The target is a putative zinc ribbon domain-containing protein from Archaea.

Target sequence: MSLALRCESCGMPMATNEEHGAQNPDNPYCIHCTDMKGKLLSFEKKFEDLVKSAMDTRWMNREQAEKSVLGQMGQMPAWRDRVAQMKPGTSAAR

Starting nanobody, numbered sequentially along the chain: EVQLVESGGGVVQPGGSLRLSCVASRIIVSRRYMAWYRQTPGNQRDWLATINSDGETRYADSVKGRFTVSRDNAKNTVYLQMNSLRPEDTALYYCRDFWYDYWGQGTLVTVSS

Folding the sequences together gives this model.
């Protein structure tokens, strides 16, 4: 039986213990969303990382990338309250 | 479409070294979380190493100290330097664009005497 827990910050499956933050299988966040001690990265750090990744095509400018990333993060347990505190449609300012 | 092409695999004796390359098209590797995985027959792909958009690196405990991930932004290429190779490192090695779930087709590394 293959049961892959999903990171509560980014939604990606964590197939092995080593993919959990601090390689702790009880950590609900993955190594890519946590620091070396397994602590969830700041919203600002994660947001910027994902926005940079989304902008690597010539078809998506920063404003478009920010809106897309907020939509994705707003679906995740780690970030949905933070995203909900931002006004709809205005979170991609600048 | 996005393509990731791994190369540099081969046959090497225990204790040897290899450097794998992953050349990317249609993405900018310095803006992505680029990762290396490996797979043996009948098993899941195991995460080994990641280099993030800031150039920070993370490693699985099983390879820490022996493997180094790096990149050359001018060549749009990610590397995996593998030292002190062991027979259990024998596997098909994959490059991955982590957030967008693009994979290469893999390059085979065989460590045997």
């Amino acid at each position: 039986m293959s049961l892959a827990l999903r990171c509560e910050s980014c939604g990606m499956p964590m197939a092995t213990n080593e993919e959990h933050g601090a390689q702790n299988p009880d950590n609900p966040y993955c190594i890519h969303c946590t620091d070396m001690k397994g602590k969830l990265l700041s919203f600002e750090k994660k947001f910027e990382d994902l926005v940079k990744s989304a902008m690597d095509t010539r078809w998506m400018n920063r404003e478009q990338a920010e809106k897309s990333v907020l939509g994705q993060m707003g679906q995740m347990p780690a970030w949905r309250d933070r995203v909900a505190q931002m006004k709809p449609g205005t979170s991609a300012a600048r | 479409e996005v393509q990731l092409v791994e190369s540099g695999g081969g046959v090497v004796q225990p204790g040897g070294s290899l450097r794998l390359s992953c050349v990317a098209s249609r993405i900018i590797v310095s803006r992505r979380y680029m990762a290396w995985y490996r797979q043996t027959p009948g098993n899941q792909r195991d995460w080994l190493a990641t280099i993030n958009s800031d150039g920070e690196t993370r490693y699985a405990d099983s390879v820490k100290g022996r493997f180094t991930v790096s990149r050359d932004n001018a060549k749009n290429t990610v590397y995996l330097q593998m030292n002190s190779l062991r027979p259990e490192d024998t596997a098909l090695y994959y490059c991955r664009d982590f957030w967008y779930d693009y994979w290469g087709q893999g390059t085979l590394v065989t460590v045997s005497s």

The structures and binding effects described here all come from computation rather than measurement.

The first trial makes the mutation Tyr59Ile in the binder's CDR2, where the tyrosine only grazes the target's Gln23. Predicted affinity is higher, and this variant becomes the incumbent. Ile59 forms a backbone hydrogen bond to Gln23, as does the binder's Asp61, while neighbouring Ala60 and Ser62 gain contacts with the target's Glu18. Since most of the new contacts use the main chain, isoleucine probably helps by letting this stretch settle closer.

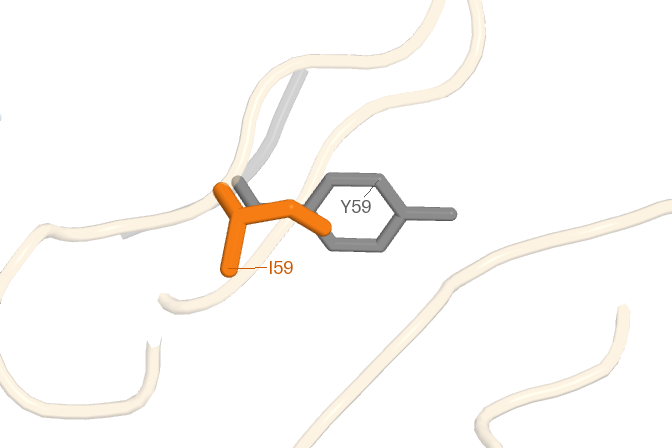
Tyr59Ile, with the old side chain gray and the new one orange; target residues, blue in these close-ups, are too distant to appear here. Here and below, any dashes link polar atoms that lie close in one sampled model; only those that persist from model to model count as bonds in the text.

Trial 2 combines Tyr33Gly in CDR1 with Tyr100Arg and Tyr102Arg in CDR3. Tyr33 lies against the target's His32 and hydrogen-bonds to Asp49, Tyr100 rests on its Ser53 and Ala54, and Tyr102 brushes Thr57. Predicted affinity is much lower, and no reliable complex emerges. Glycine can replace neither the ring nor the hydroxyl of Tyr33, a plausible cause, although the arginines may contribute.

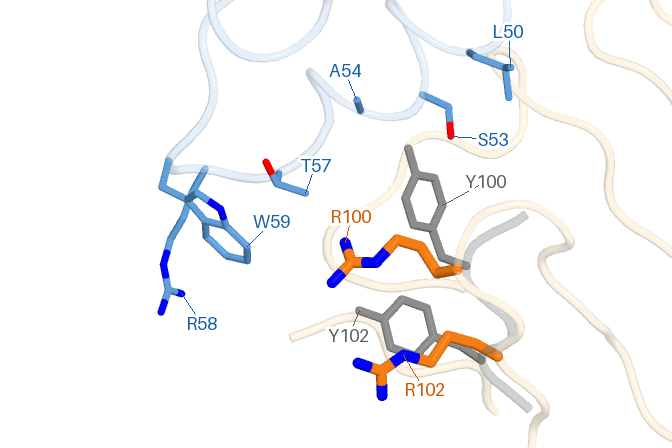
Tyr100Arg and Tyr102Arg beside target residues Leu50, Ser53, Ala54 and Thr57.

Trial 3 introduces Arg31Tyr and Arg32Asn in CDR1 and Arg58Gly in CDR2. The first two arginines engage the target's Ser53 and Asp56, with Arg32 forming a salt bridge to the latter. Arg58 hydrogen-bonds to the target backbone at Ile31, Thr34 and Asp35 and leans on Met36. The result is a much lower predicted affinity, with no dependable pose. Polar anchors are removed in two regions at once, so their separate importance is unclear.

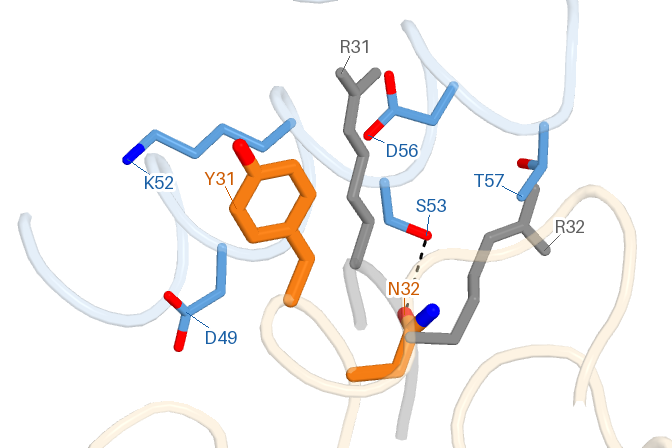
Arg31Tyr and Arg32Asn near the target's Lys52, Ser53, Asp56 and Thr57.

Trial 4 pairs Thr50Arg in CDR2 with Phe98Leu in CDR3. Thr50 hydrogen-bonds to the target's His32, and Phe98 sits against that histidine and Met12. Predicted affinity is lower. Both replacements keep these contacts, and Arg50 adds a bond to the backbone of the target's Ile31, but the binder's two backbone bonds to Gln23 disappear. The long arginine may displace the binder, or leucine may fit less well than a flat ring.

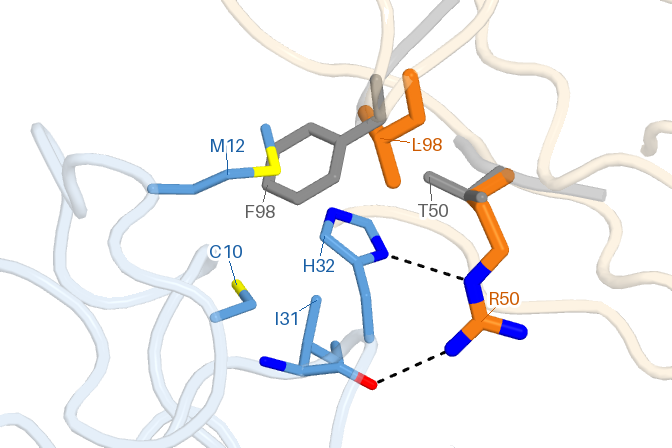
Thr50Arg and Phe98Leu with target residues Cys10, Met12, Ile31 and His32.

Trial 5 tests Phe98Tyr alone, adding a hydroxyl to the ring that meets the target's Met12 and His32. Predicted affinity is essentially unchanged, and the incumbent stays. Tyr98 touches the same two residues, with small gains and a lost hydrogen bond elsewhere. The shared ring seems to do the work.

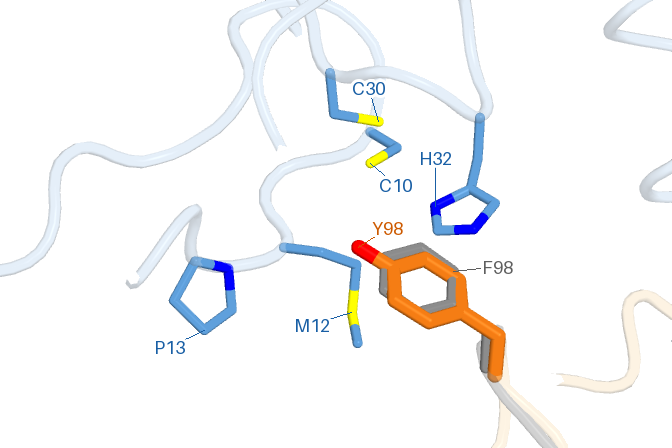
Phe98Tyr among the target's Met12, Pro13, Cys30 and His32.

Trial 6 brings together Ser53Asn, Arg58Ser and Trp99Ile. In CDR2, the binder's Ser53 hydrogen-bonds to the target's Asp49, and Arg58 holds the target backbone. In CDR3, Trp99 nestles among the target's Cys10, His32, Cys33, Lys46 and Leu50. Predicted affinity is far lower, and the binder cannot be placed with confidence. Any of the three could be responsible, as each alters a separate point of attachment.

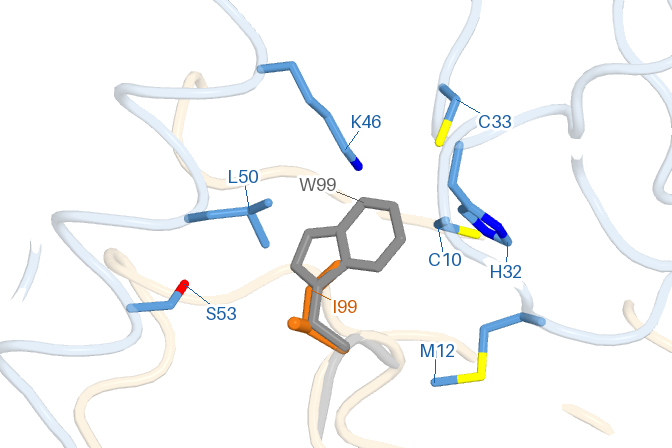
Trp99Ile, overlaid on the incumbent's pose, near the target's Cys10, His32, Cys33 and Leu50.

In trial 7 the mutations are Asp54Leu, Arg58Phe and Tyr102Gln. CDR2's Asp54 forms a salt bridge with the target's Lys45, Arg58 bonds to the backbone around Thr34, and Tyr102 hardly reaches Thr57. The variant has much lower predicted affinity and no trustworthy pose. Leucine and phenylalanine offer bulk but no side-chain hydrogen bonds, which probably suits these polar sites poorly.

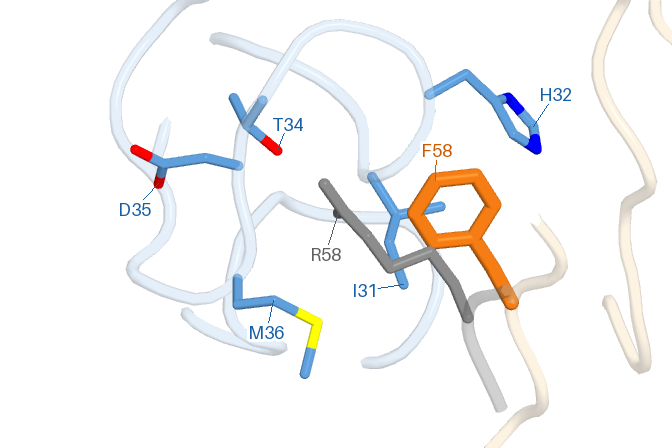
Arg58Phe beside the target's Ile31, Thr34, Asp35 and Met36.

Trial 8 makes only Trp99Gln, replacing the ring that contacts the target's Cys10, His32, Cys33, Lys46 and Leu50. Predicted affinity is much lower. Gln99 gives up that packing and instead hydrogen-bonds to the target's Ser53. One polar bond apparently cannot pay for leaving a largely hydrophobic patch uncovered.

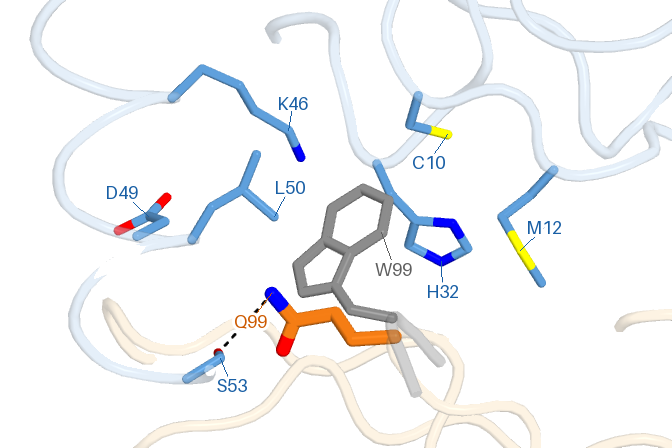
Trp99Gln with target residues Cys10, His32, Lys46, Leu50 and Ser53.

Trial 9 changes three aromatic residues through Tyr33Met, Phe98Ser and Tyr100Phe. Tyr33 and Phe98 both touch the target's His32, with Tyr33 also bonding to Asp49, while Tyr100 hydrogen-bonds to the backbone of Ala54. Predicted affinity is far lower, and the binding arrangement is unresolved. Taking two rings away from the target's histidine is a likely explanation, though neither loss is isolated.

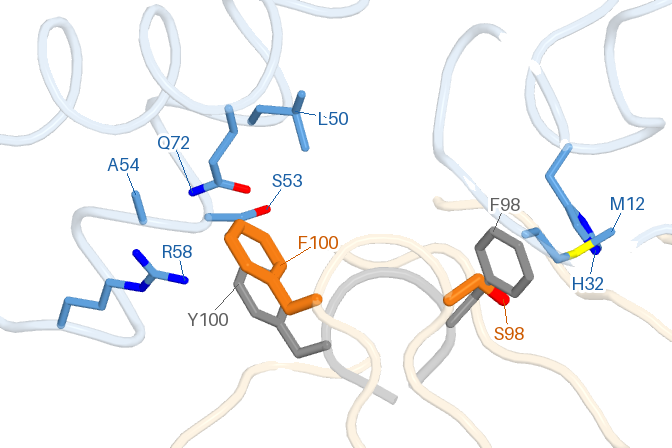
Phe98Ser and Tyr100Phe near the target's Met12, His32, Ser53 and Ala54.

Trial 10 applies Arg31Leu, Asp54Thr and Tyr102Arg. Arg31 lies on the target's Asp56 and bonds through its own backbone to the target's Ser53, Asp54 pairs with Lys45, and Tyr102 skims Thr57. A much lower predicted affinity follows, without a credible pose. The first two mutations each remove a charge facing an opposite one, which may weaken the electrostatic match.

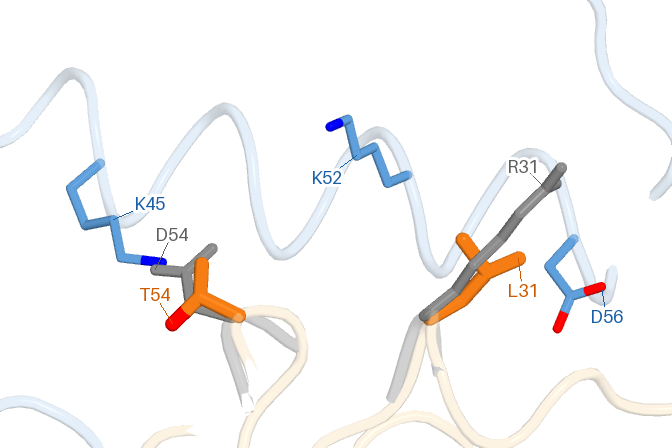
Arg31Leu and Asp54Thr, overlaid on the incumbent's pose, with the target's Lys45, Lys52 and Asp56.

Trial 11 joins Arg58Ile to the CDR3 mutations Arg96Lys and Asp101Asn. Arg58 makes three hydrogen bonds to the target backbone, whereas Arg96 and Asp101 only graze the target's Met12. Predicted affinity is much lower, and the complex is not reliably modelled. Suspicion falls on isoleucine, which cannot supply those bonds, but the other two mutations could alter CDR3's shape.

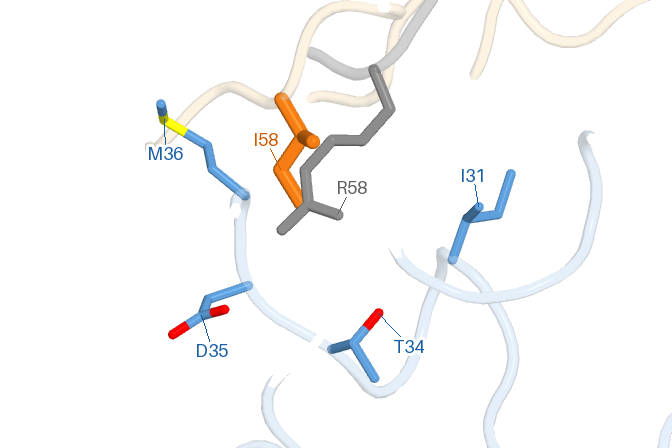
Arg58Ile next to target residues Ile31, Thr34, Asp35 and Met36.

Trial 12 tries Phe98Asn with Tyr100Leu. Phe98 covers the target's Met12 and His32, and Tyr100 lies along its Ser53 and Ala54. Here predicted affinity is far lower, with no convincing placement of the binder. Small, polar asparagine is probably a poor partner for methionine and a histidine ring, though the share due to Leu100 is unknown.

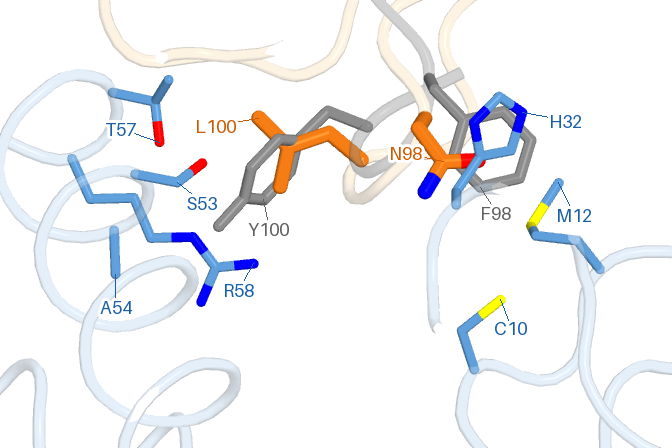
Phe98Asn and Tyr100Leu near the target's Met12, His32, Ser53 and Ala54.

Trial 13 combines Arg32His with Trp99Phe. Arg32 forms a salt bridge with the target's Asp56 and hydrogen-bonds to its Ser53 and Thr57, while Trp99 occupies the patch around Cys10 and Leu50. Predicted affinity is higher, and both mutations pass into the new incumbent. The binder's His32 rests on the target's Ser53 and Asp56 and hydrogen-bonds to the aspartate. Phe99 retains contact with Cys10, Cys33 and Leu50. Unlike glutamine, it keeps a nonpolar ring on this patch, and the more compact pair may fit better, but the gain cannot be assigned to either one.

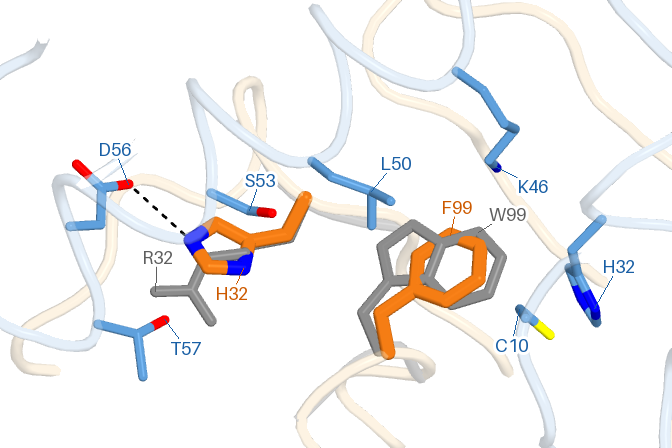
Arg32His and Trp99Phe with the target's Cys10, Leu50, Ser53 and Asp56.

Trial 14 makes the single mutation Ser53Asp at the binder serine that hydrogen-bonds to the target's Asp49. Predicted affinity is much lower, and no pose can be trusted. A hydrogen-bond donor has become a carboxylate facing another carboxylate, so charge repulsion probably compounds the lost bond.

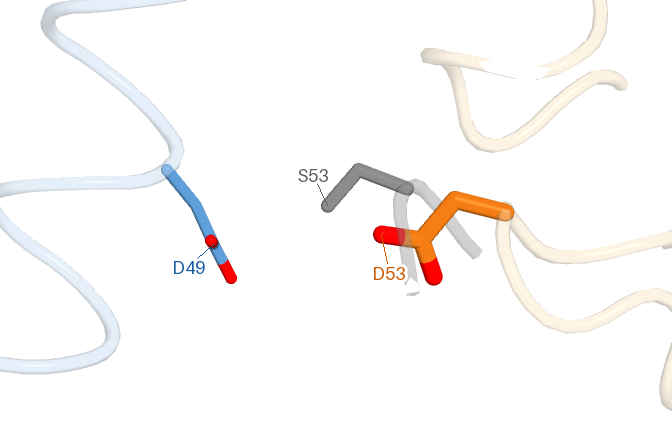
Ser53Asp opposite the target's Asp49.

Trial 15 introduces Ile28Asn, Phe98Tyr and Tyr100Ser. CDR1's Ile28 makes a backbone hydrogen bond to the target's Asp56, and Phe98 meets Met12 and the target's His32. Tyr100 spreads over the target's Ser53, Ala54 and Thr57 and bonds to its backbone. Predicted affinity is higher, making this triple variant the incumbent. Asn28 has no persistent target contact, Tyr98 keeps the ring's partners, and Ser100 touches only Thr57. The binder's Val2 and Arg31 gain contacts with the target's Thr57 and Lys52, respectively. These changes do not readily explain the gain. Phe98Tyr was neutral earlier, which points tentatively to the other two mutations or to their combination with it.

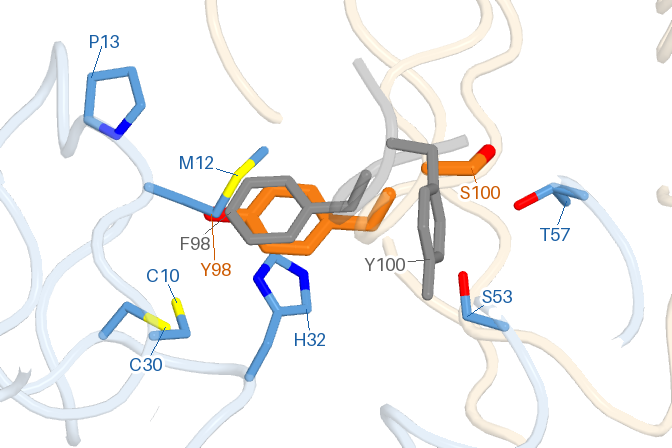
Phe98Tyr and Tyr100Ser near target residues Met12, His32, Ser53 and Thr57.

Trial 16 pairs Tyr33Arg with Ser53Asn. Both original binder residues hydrogen-bond to the target's Asp49; Tyr33 also lies against the target's His32, and the serine now reaches Lys45 too. Predicted affinity is far lower, leaving the pose uncertain. Although arginine could in principle pair with Asp49, this site may depend on the precise placement of two hydroxyls.

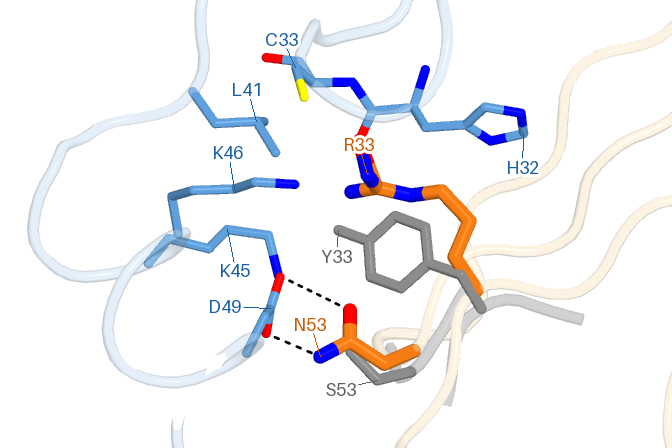
Tyr33Arg and Ser53Asn beside the target's His32, Lys45, Lys46 and Asp49.

Trial 17 tests Arg58Ala alone. The arginine hydrogen-bonds to the target backbone at Ile31 and Thr34 and lies across Ile31, Asp35 and Met36. The predicted affinity is much lower. Ala58 scarcely reaches Ile31, and several contacts elsewhere vanish. Arginine's reach and hydrogen-bond donors appear essential, consistent with the earlier variants carrying glycine, serine, phenylalanine or isoleucine here.

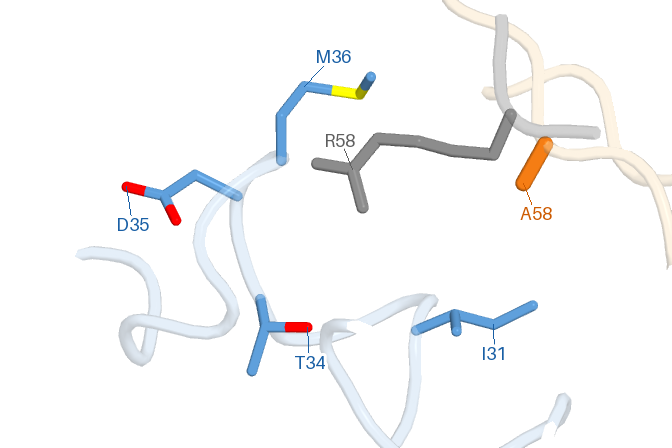
Arg58Ala with target residues Ile31, Thr34, Asp35 and Met36.

Trial 18 makes Arg26Asn and His32Ser in CDR1, along with Ser53Arg in CDR2. Arg26 rests on the target's Trp59, the binder's His32 bonds to Asp56, and its Ser53 links the target's Lys45 and Asp49. Predicted affinity is much lower, with no well-defined complex. Arginine may crowd the serine's site and repel Lys45, while the shorter CDR1 side chains probably lose packing.

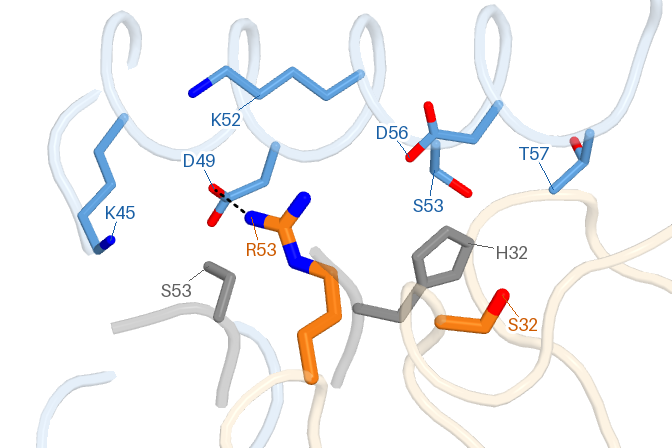
His32Ser and Ser53Arg near the target's Lys45, Asp49, Ser53 and Asp56.

The best design overall is the incumbent from trial 15, carrying Ile28Asn, Arg32His, Tyr59Ile, Phe98Tyr, Trp99Phe and Tyr100Ser. Its interface is modelled with confidence, and its predicted affinity is much higher than that of the starting nanobody.

Its sequence: EVQLVESGGGVVQPGGSLRLSCVASRINVSRHYMAWYRQTPGNQRDWLATINSDGETRIADSVKGRFTVSRDNAKNTVYLQMNSLRPEDTALYYCRDYFSDYWGQGTLVTVSS

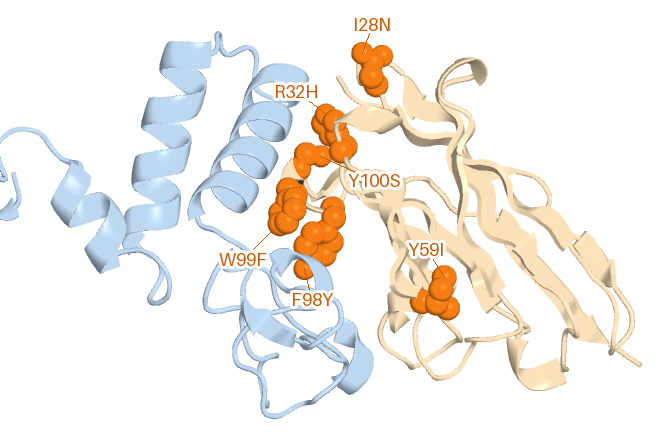
The whole final complex, with the target pale blue, the binder pale orange and side chains that differ from the start as orange spheres.

Against this target, the predictions favor a binder with an aromatic core surrounded by well-placed polar groups. Binder position 99 suits phenylalanine or tryptophan against the target's Cys10 and Leu50, and position 98 suits phenylalanine or tyrosine against its Met12 and His32. Arg58 anchors the binder to the target backbone at Ile31 and Thr34, and the binder's small, neutral Ser53 complements Asp49. Isoleucine at position 59 is favored over tyrosine, apparently helping the adjoining backbone meet the target's Glu18 and Gln23.

With less certainty, since they were changed only in combination, the predictions also favor keeping the binder's Tyr33, Thr50 and Asp54 opposite the target's Asp49, His32 and Lys45, respectively, and having Arg31 and histidine 32 face the target's Asp56. Position 100 does not need a large ring. The clearest things to avoid are truncating Arg58, putting a polar side chain such as glutamine at position 99, and setting a negative charge at position 53 against the target's Asp49.